# A helical patch on histidinol-phosphate aminotransferase

How do you get a small protein to hold on to a surface that is partly greasy and partly charged? That was the problem at this site on histidinol-phosphate aminotransferase from Selenomonadaceae, where helices present leucines, alanines and a tyrosine among lysines and glutamates. Nonpolar side chains are favorable to bury, while charged ones are costly to pull out of water. Lysine poses both demands at once, with a hydrocarbon stem and a positive tip.

The structures and binding effects I will describe all came from computational prediction, not from measurement.

Here is the target sequence: MSRFISERYVNMAPYIPGEQPKDSHFIKLNANETACPPSPKVLEVLASSRMNNLGRYTDPSSMELKKAIAQNYNLKTDQIITGNGSDELLGYIFLTFFERSRICYPDITYGFYKTLADAFAIDQQEIPLKQDFHVDINAYIKSDRHIILANPNAPTGYVLPVSQIEKIVAAKPDRLVVIDEAYIDYGNESCIPLINKYDNLLVIHTMSKSRNLAGAHIGYCLGHKTLIKDLENMRGVLNPFNLSDINMAVGTAAIYDKDYLKSSIDAIIETRDYTTEALRKLDFYVLSSHTNFIFVSHPWLSAAEYNAQLRNLGILARHYNSPERIKNFLRITIGTKEEMAAVIAATKKILLKIAA

And here is the starting design, a 78-residue minibinder: GIDFFFQIMIMSKKERKELAKELSKMTKKELKELLKEIIEEAYNGNIDKEWLKLDVEGDVELAEDMIKDFGLKPKEDK

Co-folded model of the target and the binder:
């Protein structure tokens, strides 16, 4: 640590991403990356003369991408801000609305919320998930704190219906509710339409999951125009040309390719449902996921040992060392049918070896 | 019907060795046909054809590993 670091940040703890293998022989199922390539329309853009524009600054308003998103969701462009993944937009939200304020979120959720709250010294409350891992909706209805909820939630995969989100939003209009919809496209109803009814709601999206663009890192946030104006002002302070012209064009093409989005989603849902059934037949407890991953536990094979043995067989999954109540669970991304069949075959080999 | 994996799970080491000997007498084609029947019975015929193919391939690997673990050689296809 340098002697020049601000005293405020001497104890900050960065988010630790999942293992990035140097060896290309791993089946990588640890970061909820997609099994599918990007849309063919994205690949066309990358091969196009648009790439000749890189000598000029990007449009600081990202208007091309905002128009595509607005058309897709029947919104206006003043209800939209874009960014370098949802993580950049979360940073703007935490700085703009949560710093010097109070927030709450589930104890078992996306770890980046705690990373940001710790770094900005935000008064944070972790509200435990219920014993069955569902969100304790009543605690959020009653709270005076600003709220951030991943919906569907990671690592559990559970989703709240829009009617329950609306109860939380409507209960206390003087605190902000942020809904992180990174996994919403996997067969779920979005709460985006509620932004036309409530001015205390922000909804965050990413192209990293259902749109097969994790490597591009494109995100957007939707909300009442007054909230979006506050965020656009923060963006202008921190990075006024934040979204590259490449990612503006790539994101626009991805939004327009609705058919590829649907086929990618349908393939993942089918594969998820088969994998869930197959693991349950092997005596795994598998949470009923509404995402592109599953959260699994076995009664006599510890998650730590299961994860290590999968790795020995060339499969990377995500294991959590804390909190205690999830140490015996493993999060597994849903890949291709062939990749998930390899997971099932590896699991049978592991169970037979341990039972011997 | 009982899935192939579960049949092995309840076997002793001696029983697994005898099974490995029986499986080593089968070609890969014969083994695939046997495992396909076992899987179809375990699902009461209610399994998608693509997933059936992938499950058979996985159980063939399990069987071949078992044969090799007991120092035996799988019978070669024609």
């Amino acid at each position: 640590m340098s002697r020049f670091i601000s005293e405020r940040y001497v104890n900050m703890a960065p988010y630790i991403p999942g293992e990035q293998p140097k060896d290309s022989h791993f089946i990588k199922l640890n970061a909820n990356e997609t099994a599918c390539p990007p849309s063919p329309k994205v690949l066309e853009v990358l091969a196009s003369s648009r790439m000749n524009n890189l000598g000029r600054y990007t449009d600081p308003s990202s208007m091309e991408l905002k128009k595509a998103i607005a058309q897709n969701y029947n919104l206006k462009t003043d209800q939209i801000i874009t960014g370098n993944g949802s993580d950049e937009l979360l940073g703007y939200i935490f700085l703009t609305f949560f710093e010097r304020s109070r927030i709450c979120y589930p104890d078992i959720t996306y770890g980046f919320y705690k990373t940001l709250a710790d770094a900005f010294a935000i008064d944070q409350q972790e509200i435990p998930l219920k014993q069955d891992f569902h969100v304790d909706i009543n605690a959020y209805i009653k709270s005076d704190r600003h709220i951030i909820l991943a919906n569907p939630n990671a690592p559990t995969g559970y989703v709240l219906p829009v009617s329950q989100i609306e109860k939380i939003v409507a209960a206390k209009p003087d605190r902000l509710v942020v809904i992180d919809e990174a996994y919403i496209d996997y067969g779920n109803e979005s709460c985006i339409p509620l932004i036309n009814k409530y001015d205390n709601l922000l909804v965050i999206h990413t192209m990293s999951k259902s749109r097969n663009l994790a490597g591009a890192h494109i995100g957007y946030c939707l909300g009442h125009k007054t909230l979006i104006k506050d965020l656009e002002n923060m963006r202008g302070v921190l990075n006024p040309f934040n979204l590259s012209d490449i990612n503006m064009a790539v994101g626009t093409a991805a939004i327009y390719d609705k058919d590829y989005l649907k086929s990618s989603i349908d393939a993942i849902i089918e594969t998820r449902d088969y994998t869930t059934e197959a693991l349950r037949k092997l005596d795994f407890y598998v949470l009923s996921s509404h995402t592109n991953f599953i959260f699994v536990s076995h009664p006599w094979l510890s998650a730590a040992e299961y994860n290590a043995q999968l790795r020995n067989l060339g499969i990377l999954a995500r294991h959590y060392n804390s909190p205690e109540r999830i140490k015996n669970f493993l999060r597994i991304t849903i890949g291709t049918k062939e990749e998930m069949a390899a997971v099932i075959a590896a699991t049978k080999k592991i169970l037979l070896k341990i039972a011997a | 019907g009982i899935d192939f994996f579960f049949q092995i799970m309840i076997m002793s080491k001696k029983e697994r060795k005898e099974l490995a000997k029986e499986l080593s007498k089968m070609t890969k084609k014969e083994l695939k046909e046997l495992l396909k029947e076992i899987i179809e019975e375990a699902y009461n015929g209610n399994i998608d054809k693509e997933w059936l193919k992938l499950d058979v391939e996985g159980d063939v690997e399990l069987a071949e590993d078992m044969i090799k673990d007991f120092g035996l050689k799988p019978k070669e296809d024609k």

The binder met the target mainly through its first and fourth helices. From helix 1, F5 lay against the target's L282, K348, L351 and L352, with I8 and M9 also touching L352. From helix 4, W51 rested on the target's T271, Y274 and K337, and D55 hydrogen-bonded to Y274. The binder's E50 and D59 formed salt bridges with the target's K337 and K348 respectively, and its E61 and D65 did so with K349.

A script chose the replacements, which were always in the binder. Each trial was built on, and compared with, the best design so far, which I'll call the baseline.

## The polar contacts at K337, Y274, K281 and K349

Trial 1 was E50->N/D55->F, and it gave a large predicted loss. In helix 4, E50 had paired with the target's K337, although it also sat near the like-charged E338, and D55 had hydrogen-bonded to Y274. Asparagine has no charge, and phenylalanine cannot make that bond. The variant could not be placed reliably on the target, so I can't say which replacement mattered more.

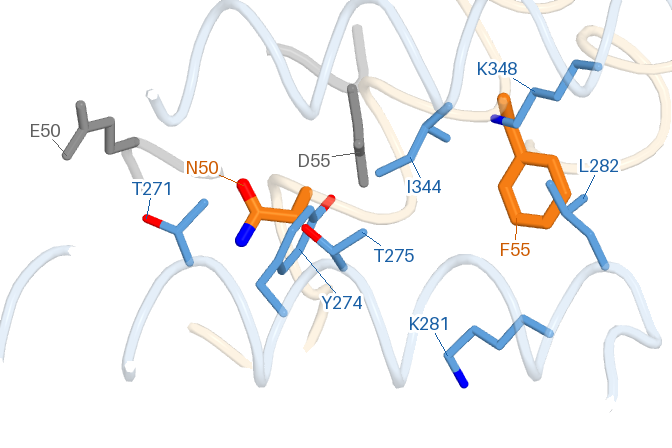
E50->N/D55->F laid onto the earlier design's pose near the target's Y274, K281 and K348, with old side chains in gray, new ones in orange and target residues in blue. In every panel, a dashed line is a polar contact in that particular model; only those that persist from model to model count as bonds in the text.

Trial 2, F6->S/E61->Q, left predicted binding about where it was. F6 in helix 1 had leaned on the target's K281, and E61 in helix 4 had paired with K349. Neither new residue kept a lasting contact, and the binder's L62 also came away from K349. Meanwhile, its Y43 reached the target's E277 and its L54 reached E338, which may have compensated. The starting design remained the baseline.

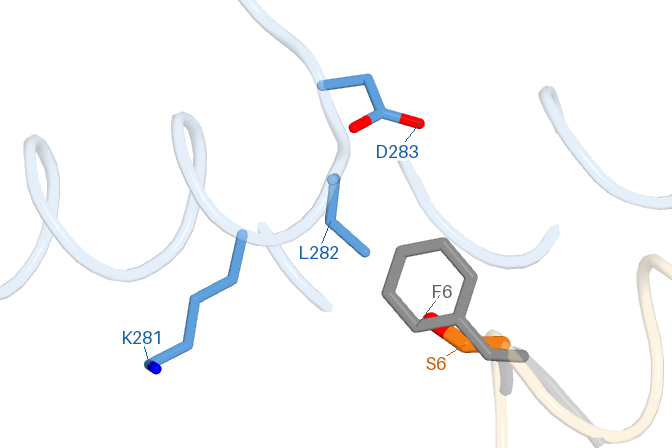
F6->S beside the target's K281, L282 and D283.

Trial 3 tested E61->S alone, and the variant was predicted to bind more tightly. The salt bridge to the target's K349 became a hydrogen bond. Why would that help? An exposed salt bridge often earns little, because water already satisfies both charges, and a short serine may have engaged the lysine with less flexibility to give up. S61 was carried forward.

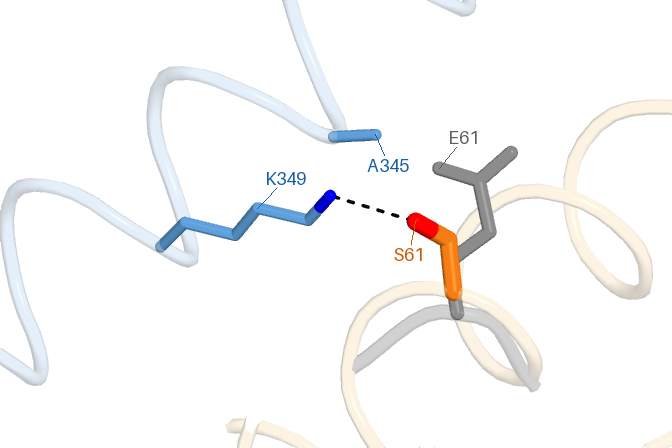
E61->S with the target's A345 and K349.

With Y43->H in helix 3, trial 4 brought a predicted gain. In the baseline, the tyrosine had hydrogen-bonded to the target's K281, whereas the smaller histidine only grazed Y274. That hardly explains an improvement. A salt bridge did appear between the binder's D3 and the target's K348, so the benefit may have been indirect. H43 joined the baseline.

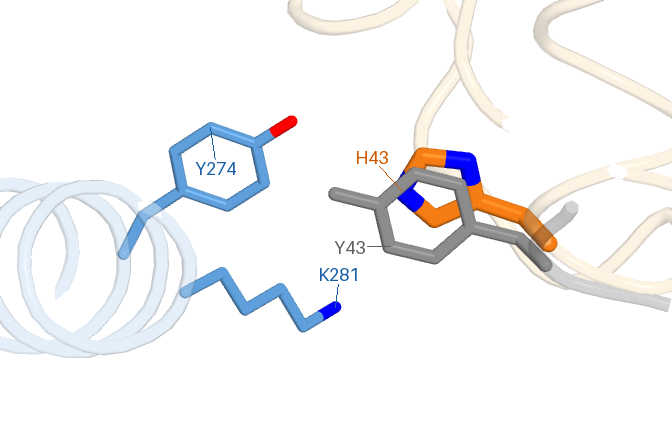
Y43->H with the target's Y274 and K281.

## The surface around K348 and L352

Trial 5 combined L62->I/K75->I, and the result was a predicted gain. L62 in helix 4 had covered the target's K348, K349 and L352. Isoleucine, which branches closer to the backbone, stayed against the lysines, presumably on their stems, but let go of L352. Position 75, in a loop, had no lasting contact before or after. These contacts left the gain unexplained, and neither replacement was tested alone. Both were kept.

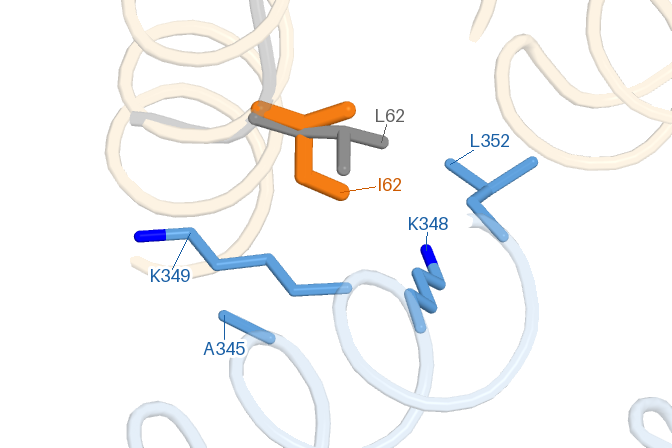
L62->I among the target's A345, K348, K349 and L352.

In trial 6, F5->Y/I39->E/D55->E was predicted to bind more tightly. Y5 occupied the same patch as phenylalanine had, against the target's L282, K348, L351 and L352, now with a hydroxyl on the ring. The longer E55 preserved both the hydrogen bond and the packing with Y274. Position 39, in helix 3, stayed off the target.

Elsewhere, the binder's R16 gained a hydrogen bond to the backbone of the target's L352. Its D3 and D59 lost their salt bridges to K348, and its W51 left A341. So an improvement could accompany the loss of charge pairs, though I can't credit any single replacement. All three entered the baseline.

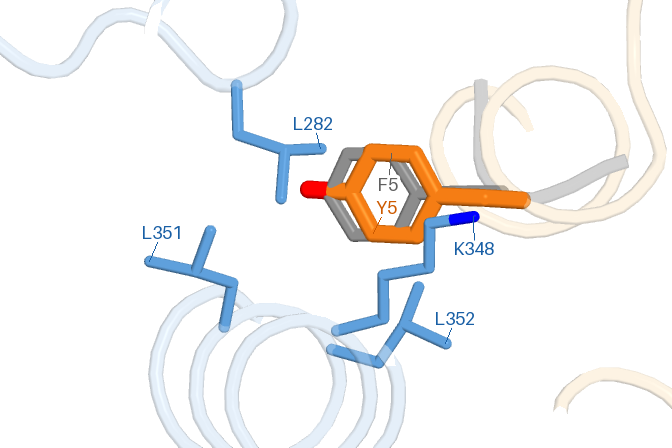
F5->Y against the target's L282, K348, L351 and L352.

## The periphery, E270 and K349

Trial 7, K14->E/K29->S, made no appreciable difference to predicted binding. These positions, in helices 2 and 3, had no persistent contact with the target in either form. Making the binder more negative at a distance apparently did little, despite the site's lysines, and the baseline stood.

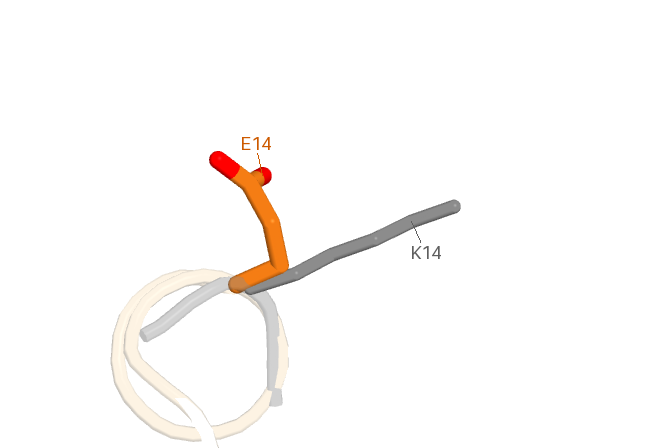
K14->E, with no target residue close enough to be drawn.

For I10->S/D48->E in trial 8, the prediction was again essentially level. Position 10 in helix 1 stayed out of contact. At loop position 48, aspartate had been clear of the target in the baseline, while the longer glutamate brought its charge near the target's E270. Any repulsion did not show in the overall result, and neither replacement was kept.

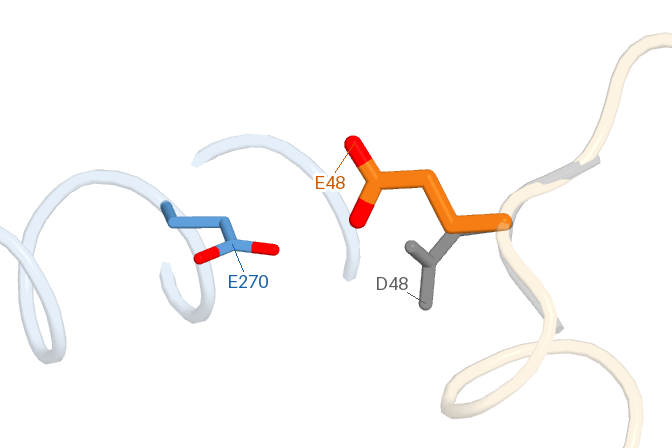
D48->E near the target's E270.

Trial 9 made the single replacement S61->A, at a predicted loss. Alanine is serine without its hydroxyl, and it merely brushed the target's K349 where serine had formed a hydrogen bond. Small size alone therefore seemed insufficient. Taken with the glutamate and glutamine tried earlier, this suggested a preference for a short side chain that can hydrogen-bond. S61 stayed.

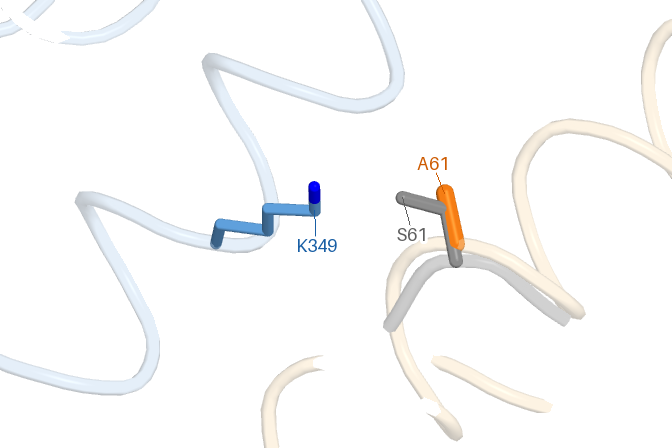
S61->A beside the target's K349.

Trial 10, E40->Y/D48->E/I67->M, was predicted to bind far more weakly. None of these positions, in helix 3, a loop and helix 4, had been in sustained contact with the target, and the variant had no dependable binding arrangement to inspect. D48->E had been tolerated in trial 8, which cast suspicion on the other replacements or on the combination. An effect on the binder's own fold was possible, but the contacts gave no answer. The variant was dropped.

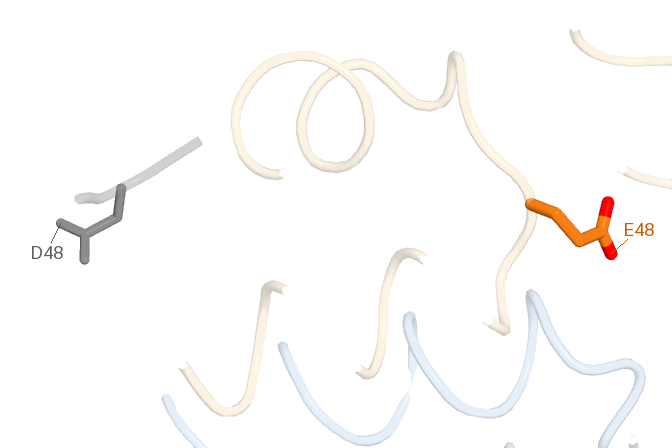
D48->E laid onto the earlier design's pose, with no target residue close enough to be drawn.

Trial 11 introduced I2->P/K32->R, with neither a predicted gain nor a loss to speak of. Both positions remained away from the target. Proline is often easy to accommodate near a chain's end, and arginine preserved the positive charge in helix 3. The baseline did not change.

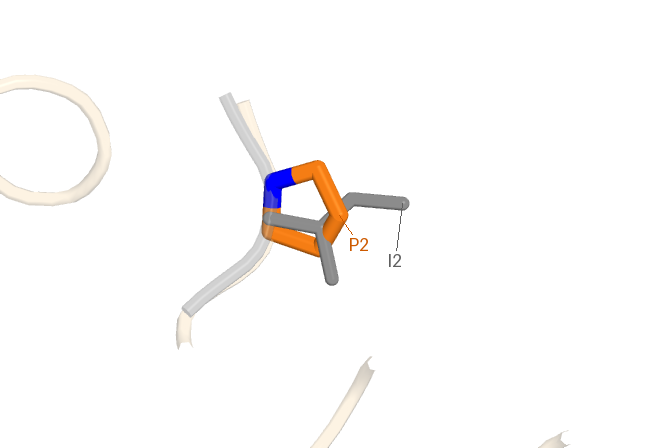
I2->P, with no target residue near enough to appear.

## Helices 1 and 4 against L352, Y274 and K349

Trial 12 was Y5->F/I8->V/E55->D, and it produced a predicted loss. It reversed two replacements from trial 6 and trimmed position 8. F5 touched the same target residues as Y5, and V8 still reached L352. D55 kept the hydrogen bond to the target's Y274 but no longer packed against it. Slightly smaller side chains may have made a looser fit, although their effects could not be separated. The baseline was retained.

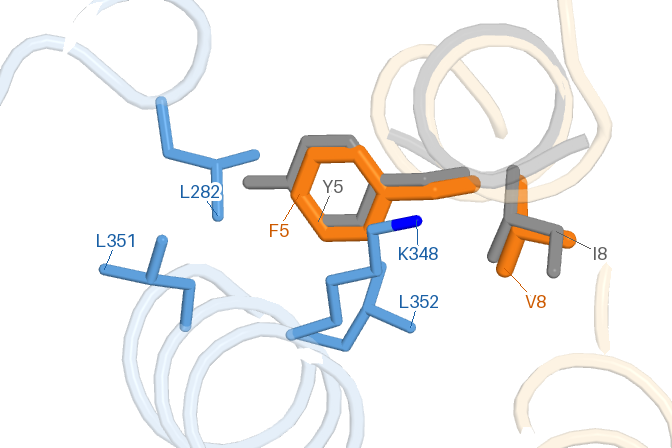
Y5->F/I8->V with the target's L282, K348, L351 and L352.

A large predicted loss followed D65->L in trial 13. This helix 4 aspartate had formed a salt bridge with the target's K349 in the starting design, and still lay against it in the baseline. With leucine there, the binder had no trustworthy placement. I infer that a polar, negative group suited the lysine's neighborhood better than a hydrocarbon of similar size. D65 remained.

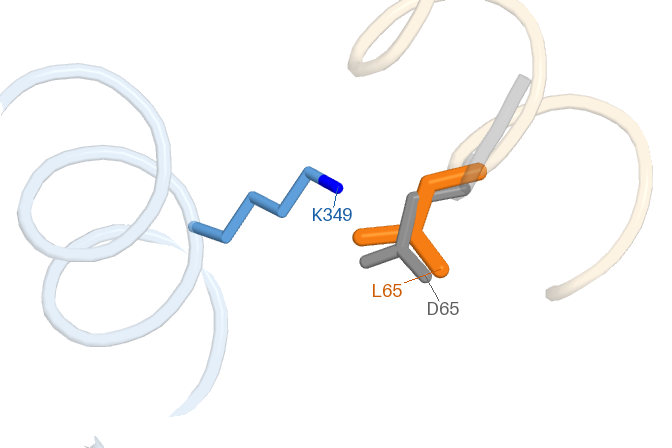
D65->L laid onto the earlier design's pose, beside the target's K349.

Trial 14 tested Y5->L, which was predicted to bind much more weakly. Leucine held on to the target's K348 and L352 but missed L282 and L351, and the binder's R16 lost its bond to the L352 backbone. The binder's E39 and E55 gained salt bridges to K348, and its W51 regained A341, yet these did not make up the difference. Both phenylalanine and tyrosine had spanned the whole patch, so the reach of an aromatic ring was probably what leucine lacked. Y5 was kept.

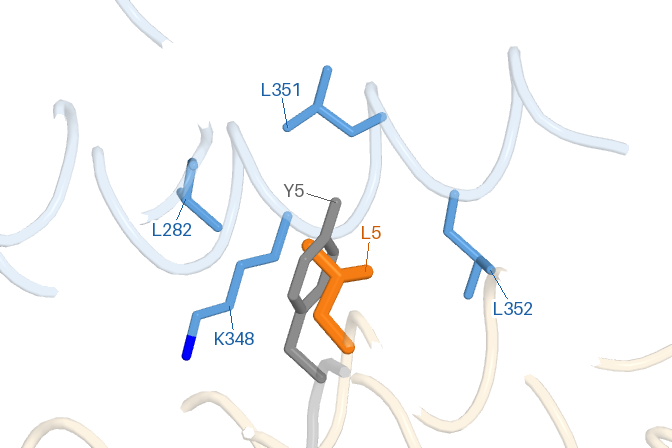
Y5->L facing the target's L282, K348, L351 and L352.

In trial 15, I8->V/K21->E/E55->L led to a steep predicted loss. I8 had touched the target's L352, K21 in helix 2 had made no regular contact, and E55 had bonded to Y274. Where the variant would sit was uncertain. As in trial 1, position 55 had become nonpolar, which made the missing hydrogen bond a plausible cause, but both trials included other replacements. None of these was adopted.

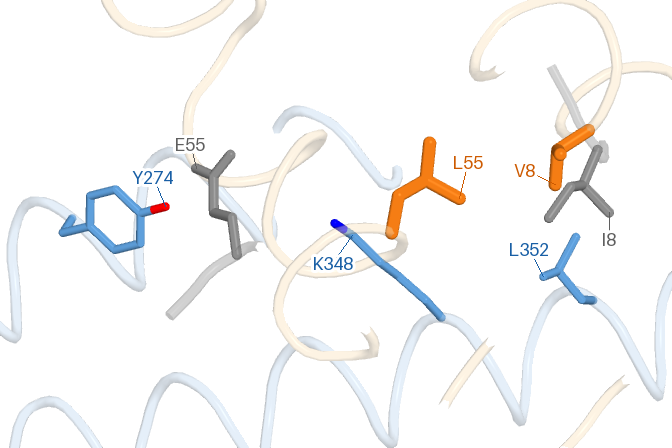
I8->V/E55->L laid onto the earlier design's pose, with the target's Y274, K348 and L352.

Trial 16, I8->F, gave a predicted loss. Phenylalanine lay against the target's L352 just as isoleucine had, so the added bulk found no new partner. The ring may have fitted less well, though the contacts did not show how. I8 stayed.

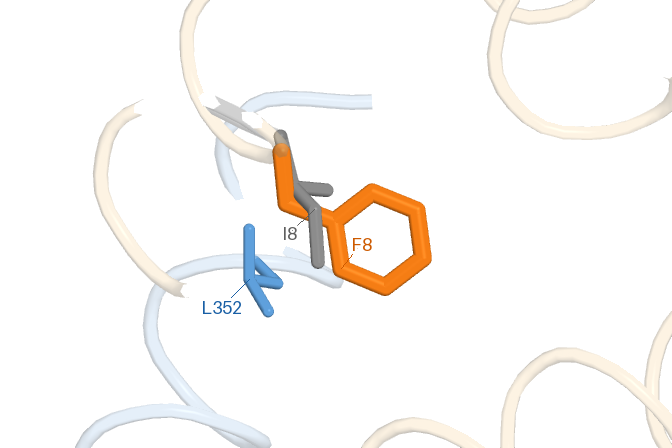
I8->F against the target's L352.

Trial 17 made M66->L in helix 4, and predicted binding was practically unchanged. Neither side chain engaged the target consistently, and exchanging one medium-sized nonpolar residue for another apparently disturbed little. The baseline kept its methionine.

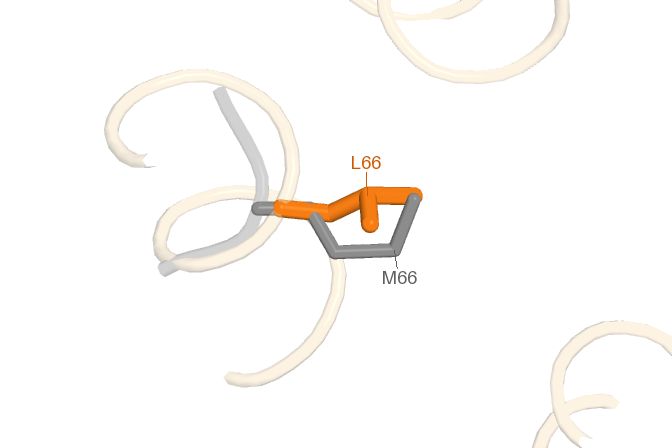
M66->L, with no target residue within drawing range.

## The interface as a whole

The best design overall was the one from trial 6, carrying F5->Y/I39->E/Y43->H/D55->E/E61->S/L62->I/K75->I. It was predicted to bind far more tightly than the starting design, and its interface was modelled with confidence.

Here is its sequence: GIDFYFQIMIMSKKERKELAKELSKMTKKELKELLKEIEEEAHNGNIDKEWLKLEVEGDVSIAEDMIKDFGLKPIEDK

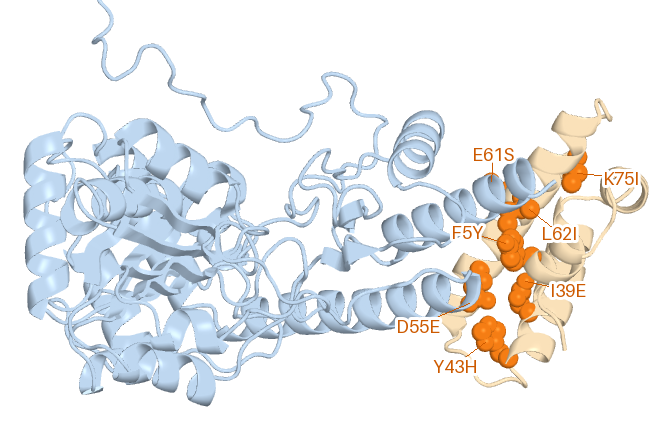
The whole final complex, with the target in pale blue, the binder in pale orange and the side chains that differ from the start as orange spheres.

So what did this target want from a binder? On helix 1, the predictions favored an aromatic ring at position 5, tyrosine in the best design, spanning the target's L282, K348, L351 and L352. Beside it, they favored isoleucine over phenylalanine at position 8. The binder's M9 covered the target's L351, L352 and A355, and its R16 bonded to the L352 backbone, though neither was varied.

On helix 4, the predictions favored a short hydrogen-bonding residue at 61 and aspartate over leucine at 65, both facing the target's K349, with the nonpolar I62 alongside. Less conclusively, they favored an acid at 55, with glutamate both bonding to and packing against Y274. The binder's W51 lay on the target's T271, Y274 and K337 and hydrogen-bonded to E270, its L54 covered K337, E338 and A341, and its E50 paired with K337. None of those three was tested on its own.

The predictions argued against trading the ring at 5 for leucine, adding bulk at 8, or putting nonpolar side chains at 61, 65 and probably 55. They also gave little reason to chase salt bridges, since some gains came with their loss and new ones did not rescue poorer coverage of the leucine patch.